Engineer: A helical tryptophan, near a proline-rich loop and an acidic patch, marks this site on a thermonuclease family protein from Pseudomonadota.

The target is: MVCASPLAFADFSGKVIGITDGDTITVLREKTPVKIRLADIDAPESAQPFGNRAKQTLSDLAFGKVVRVDARGKDKYRRTLATIYIDDKNVNAEMVRLGMAWVYRKHAPKKPGLYRIESEAKLARRGLWADSKPVPP

The starting nanobody, numbered sequentially rather than by an antibody scheme, is: DVQLQESGGGLVQAGGSLRLSCAASGSIDDFFAMGWWRQAPGKEREFVARIFIVGGTNLADSVKGRFTISIDSAENTLALQMNRLKPEDTAVYYCFAMTKRSYWGQGTQVTVSS

Predicted complex (target, then binder):
């Protein structure tokens, strides 16, 4: 019968068992670890200026909690591209709201709410918008 | 990986102007921010200016009103217009770009003589 569900990947839930950086986590799907790349956003790599803050923020939001994973496919590194939720709160958007990530524009779908959240974080000088002065090598 | 190439440095008398350019190998529309730092001989590196790709600039107090930072998306370059130069502006000027990683150019020398 025709399903109203997505034509791509099914949602699943699981416990967050690892934080790699501000846009990459590991979720335990039953007994299998699944690497999740948070869709639509970018954060500094953990070794970069502000990277540990972004990683710690995502850890504070999600580590050890059960998240719903709204998967949209895999990236070129075979990570699951997804929006993740805790109690219907969009964690990808929360990272942007806190100024710990920015909207990934190169391939981002049209999501006017996410751009509005980014603009608010910028105007409020949160996180990256207040304090992003990289140190020369 | 992003490569950055500065140009436009040189020798200029105090009160003069120079325009620095920084060409980027990747599309700057995909970056978070770009900017300039400088280092004078025997001194620590000093922030000069930053521009967020989506808009907004920050300049160091020592250069406000004299320097202007801008992006030319069509030419894929970052620029620093330096007016009313002083001997204390003498330094190597470094372009930087911030994406998920930070990238730096090799630097261009600016020398301001009295």

How do they meet?

Analyst: That tryptophan, the target's Trp129, lies against the binder's Phe32, Phe52 and Val54. CDR3 faces the acidic patch, and framework tryptophans rest on the proline-rich loop. All structures and binding effects here come from computation, not experiment.

Engineer: What happens if the binder takes phenylalanine 32 to leucine, glycine 55 to tyrosine, methionine 98 to valine and serine 102 to asparagine?

Analyst: That mutant is a far poorer predicted binder, so the starting design remains the current lead. Phe32 normally touches the target's Trp102, Leu128 and Trp129, and Gly55's backbone hydrogen-bonds to target Lys122. The mutant cannot be placed reliably, and no single mutation can be blamed.

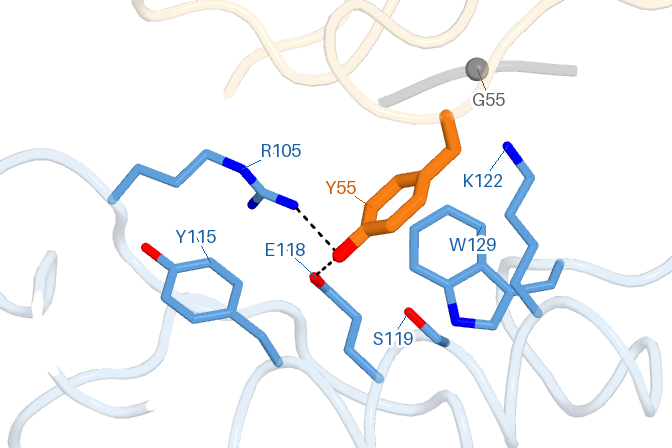
Glycine 55 to tyrosine near target Lys122 and Trp129, with the old residue gray, the new orange and the target blue. Only one of the repeated predictions is pictured each time, with dashes for its possible hydrogen bonds; the description keeps to bonds found in a majority of the models.

Engineer: And alanine 33 to serine, valine 54 to isoleucine, lysine 100 to arginine and serine 102 to glutamine?

Analyst: This is a better predicted binder and becomes the current lead. In CDR3, Lys100 forms a salt bridge with target Asp23; arginine's broader charged group also reaches Asp21 and Glu45. Gln102 keeps a backbone hydrogen bond to target Gln48, adds one to Val135's backbone and touches Pro49 and Pro134. Ile54 extends beyond target Trp129 to Glu118 and Lys122, while Ser33 makes no lasting contact. The credit belongs to the set.

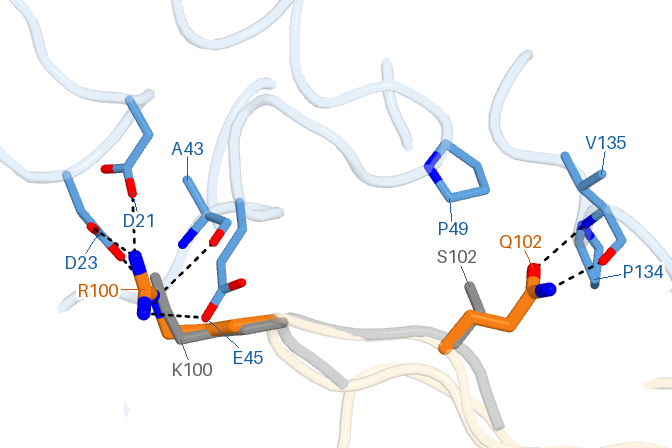
Lysine 100 to arginine and serine 102 to glutamine, with target Asp21, Asp23, Glu45 and Val135.

Engineer: What about methionine 98 to phenylalanine?

Analyst: Binding is more likely, by the model, and the current lead now includes it. This CDR3 methionine touches the target's Pro44 and Ser132. Phenylalanine keeps both and adds Pro49, Leu128 and Pro134, so its ring probably fills a largely nonpolar hollow more fully.

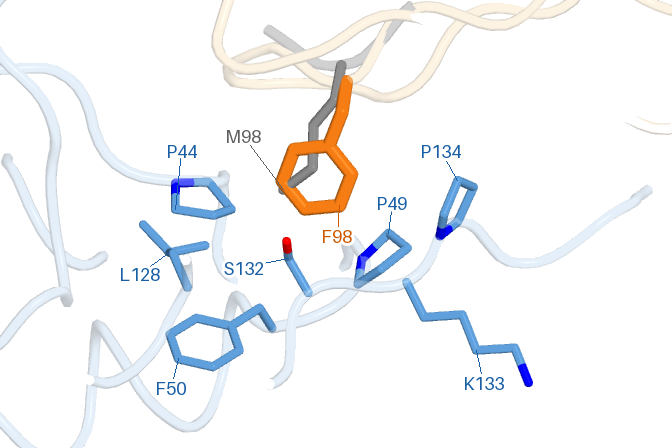
Methionine 98 to phenylalanine among target Pro44, Pro49, Leu128 and Pro134.

Engineer: Phenylalanine 52 to tryptophan, in CDR2?

Analyst: A far poorer predicted binder than the current lead. The larger ring keeps target Trp129 and adds Lys122, but the binder's Phe98 loses target Pro49 and Ser132. The extra bulk may shift how the nanobody sits.

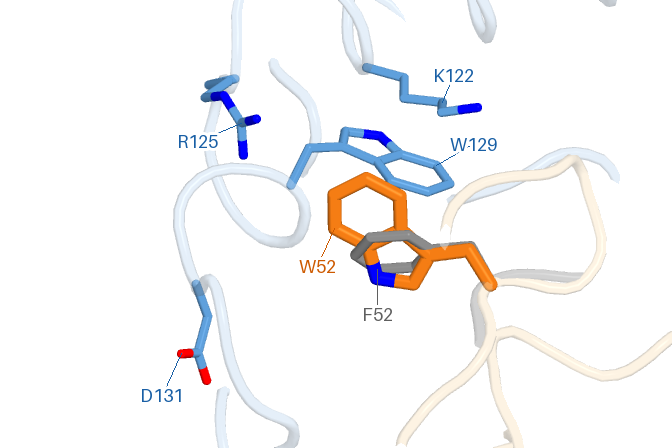
Phenylalanine 52 to tryptophan beside target Lys122 and Trp129.

Engineer: How about phenylalanine 52 to leucine, glycine 55 to asparagine, phenylalanine 98 to methionine and arginine 101 to phenylalanine?

Analyst: By the model, that mutant is much less likely to bind. It gives up the rings at 52 and 98, plus the charge pairing Arg101 with target Glu45. Its position is too uncertain to describe new contacts.

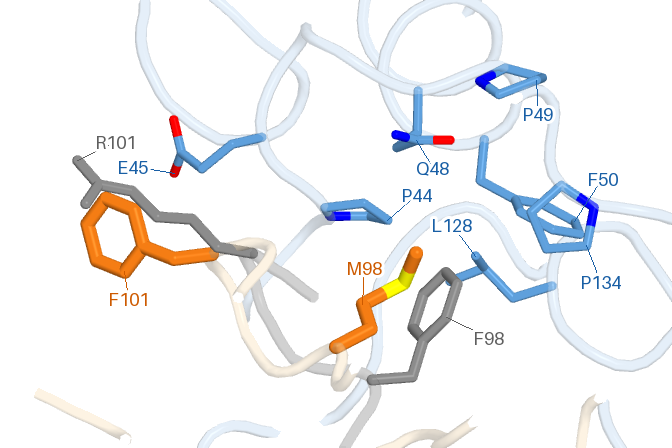
Phenylalanine 98 to methionine and arginine 101 to phenylalanine, near target Pro44, Glu45 and Gln48.

Engineer: Asparagine 58 to glutamate?

Analyst: It makes a poorer predicted binder. Asn58, in CDR2, has no steady partner, whereas glutamate forms a salt bridge with target Arg125. The binder's Gln102 also trades packing against target Val135 for Pro134. These contacts don't explain the decline.

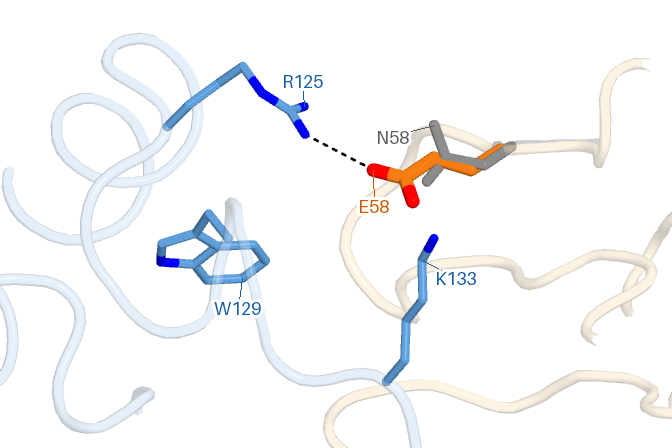
Asparagine 58 to glutamate, with target Arg125, Trp129 and Lys133.

Engineer: What of aspartate 29 to tyrosine, glycine 55 to tyrosine, arginine 100 to tyrosine and arginine 101 to aspartate?

Analyst: The model finds binding far less likely, and offers no dependable arrangement. The arginines normally pair with the target's acidic patch. Removing them and putting a negative charge near target Glu45 plausibly hurts, though the other mutations may contribute.

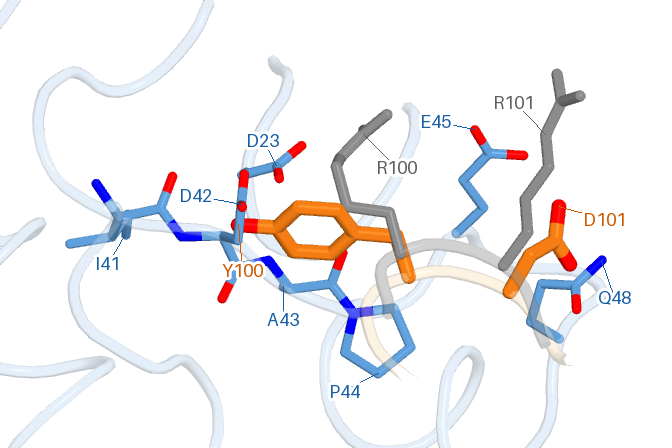
Arginine 100 to tyrosine and arginine 101 to aspartate, overlaid on the current lead's pose near target Asp23 and Glu45.

Engineer: And asparagine 58 to aspartate, phenylalanine 98 to lysine, threonine 99 to glycine and arginine 100 to lysine?

Analyst: Together they give a much poorer predicted binder. Asp58 and Lys98 gain salt bridges to the target's Arg125 and Asp131, respectively, and position 99 still only grazes the surface. However, Phe98's packing disappears, and Lys100 lacks the bridges to target Asp21 and Glu45. The new charge pairs apparently cannot compensate.

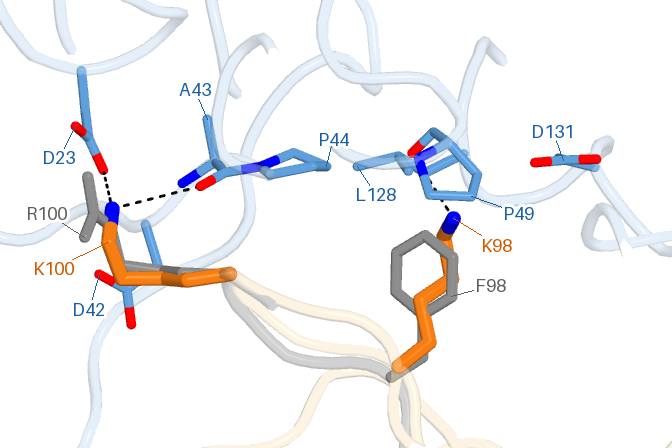
Arginine 100 to lysine and phenylalanine 98 to lysine, with target Asp23, Leu128 and Asp131.

Engineer: Arginine 101 to tyrosine?

Analyst: That one is far less likely to bind, by the model. Tyrosine still lies against the target's Glu45 and Gln48 but cannot form the salt bridge to Glu45. This suggests that the position needs charge as well as bulk.

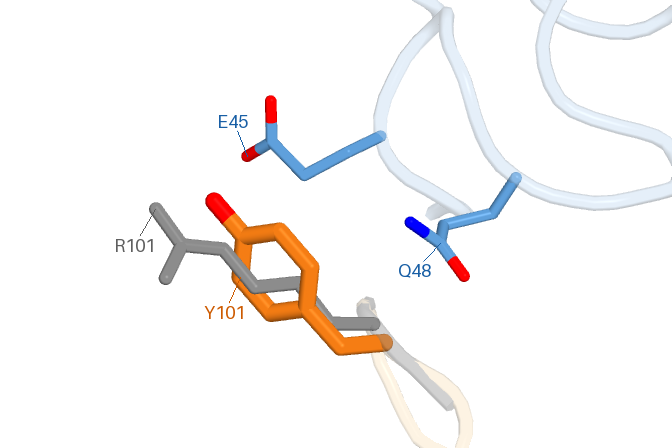
Arginine 101 to tyrosine beside target Glu45 and Gln48.

Engineer: What does phenylalanine 52 to leucine do alone?

Analyst: It yields a far poorer predicted binder. Leucine still touches target Trp129, but has no aromatic face, and the binder's Phe98 loses target Leu128. Since tryptophan also fares badly here, phenylalanine's particular size and shape seem to matter.

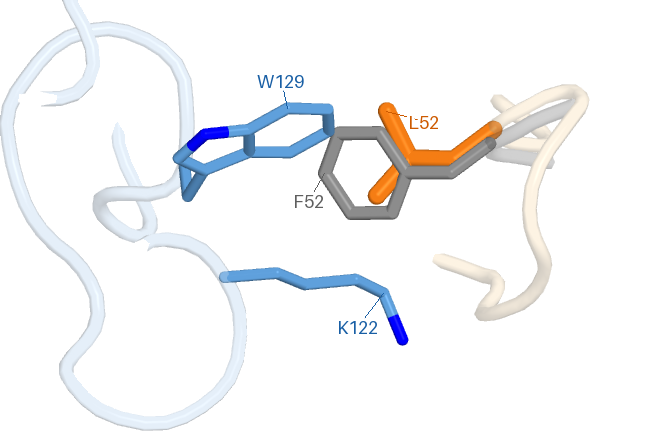
Phenylalanine 52 to leucine beside target Lys122 and Trp129.

Engineer: Take arginine 50 to tyrosine, phenylalanine 52 to glycine, phenylalanine 96 to leucine and arginine 100 to methionine. What follows?

Analyst: Binding becomes much less likely, by the model, with no trustworthy complex. Gone are Arg50, which hydrogen-bonds to target Ser132's backbone, the rings against target Trp129 and Pro134, and Arg100's charge. Their effects cannot be separated here.

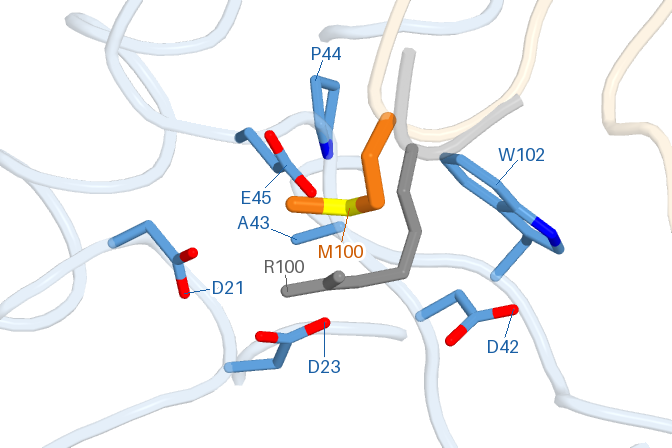
Arginine 100 to methionine, overlaid on the current lead's pose near target Asp21, Asp23 and Glu45.

Engineer: Phenylalanine 32 to glycine, in CDR1?

Analyst: The result is a far poorer predicted binder. Glycine leaves no side chain to meet the target's Trp102, Leu128 and Trp129, and this mutation alone makes the nanobody's placement uncertain. The ring probably serves as a hydrophobic anchor, though glycine may also loosen the loop.

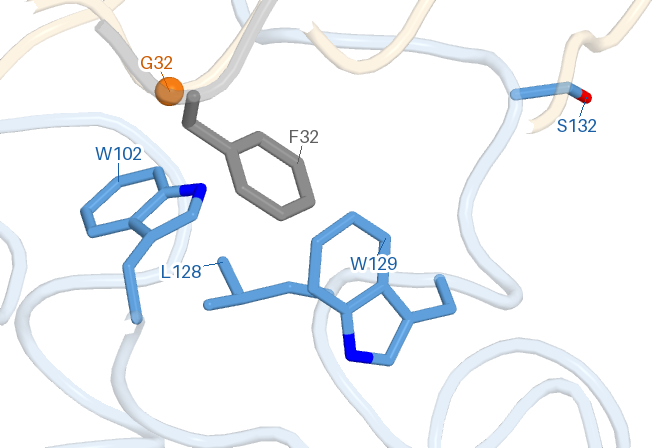
Phenylalanine 32 to glycine, with target Trp102, Leu128 and Trp129.

Engineer: And phenylalanine 96 to leucine?

Analyst: This mutant is less likely to bind than the current lead, by the model. Either side chain touches target Pro134, but with leucine the binder's Phe98 loses target Pro49 and Ser132. Phe96 may help hold CDR3 in position.

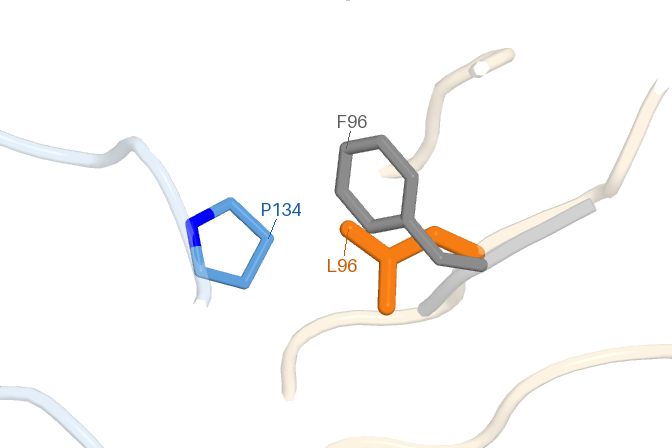
Phenylalanine 96 to leucine beside target Pro134.

Engineer: Isoleucine 54 to glycine?

Analyst: A poorer predicted binder. Isoleucine rests against the target's Glu118, Lys122 and Trp129, while glycine only brushes Arg105 and Lys122. The binder's neighboring Ile53 picks up contacts there, apparently without replacing what is lost.

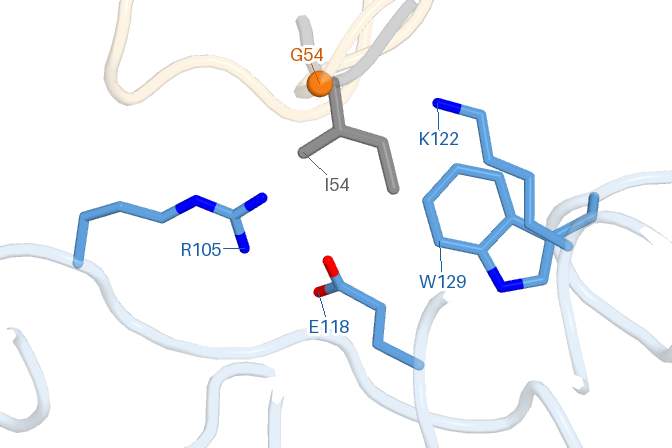
Isoleucine 54 to glycine, with target Arg105, Glu118, Lys122 and Trp129.

Engineer: What about phenylalanine 32 to methionine, threonine 99 to glutamine, arginine 100 to tryptophan and arginine 101 to phenylalanine?

Analyst: The model makes that mutant far less likely to bind and cannot seat it convincingly. It removes the ring beside target Trp102 and the arginines facing the acidic patch, which probably weakens packing and charge pairing together.

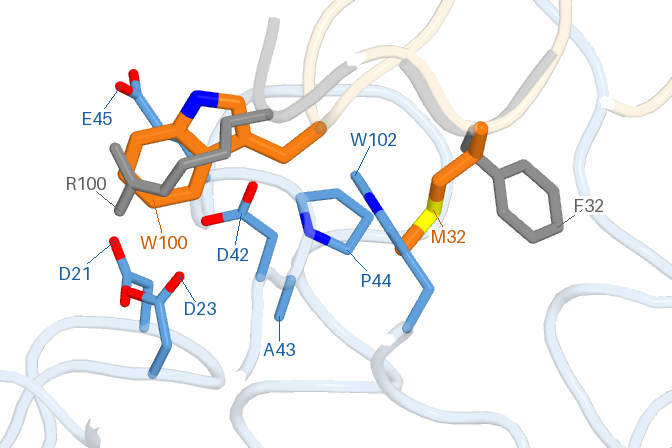
Arginine 100 to tryptophan and phenylalanine 32 to methionine, overlaid on the current lead's pose near target Asp23, Glu45 and Trp102.

Engineer: Which design comes out best overall?

Analyst: The one carrying alanine 33 to serine, valine 54 to isoleucine, methionine 98 to phenylalanine, lysine 100 to arginine and serine 102 to glutamine. It is a far better predicted binder than the starting nanobody, with a confidently modelled interface.

Its sequence is: DVQLQESGGGLVQAGGSLRLSCAASGSIDDFFSMGWWRQAPGKEREFVARIFIIGGTNLADSVKGRFTISIDSAENTLALQMNRLKPEDTAVYYCFAFTRRQYWGQGTQVTVSS

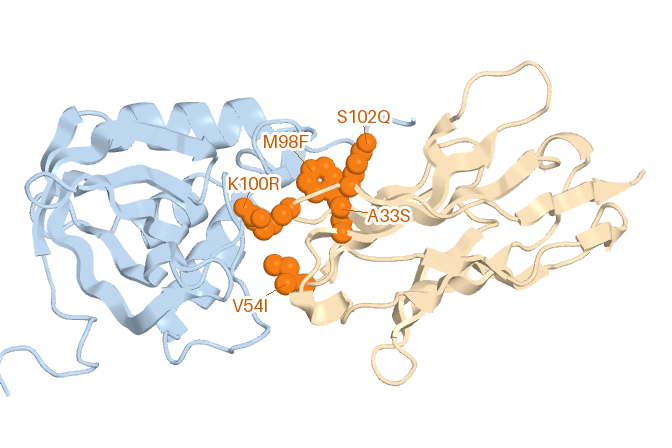
The whole final complex, target pale blue and binder pale orange, with side chains that differ from the start as orange spheres.

Engineer: So what does this target want from a binder?

Analyst: The predictions favor phenylalanines at binder positions 32 and 52, with isoleucine at 54, around target Trp129, and phenylalanines at 96 and 98 against the target's prolines. They favor arginines at 100 and 101 facing the acidic patch, and Gln102 alongside, although Arg100 and Gln102 are supported only by combined mutations. They disfavor glycine at 32 or 54, leucine or tryptophan at 52, leucine at 96, losing the charge at 101, and glutamate at 58, even though it adds a salt bridge.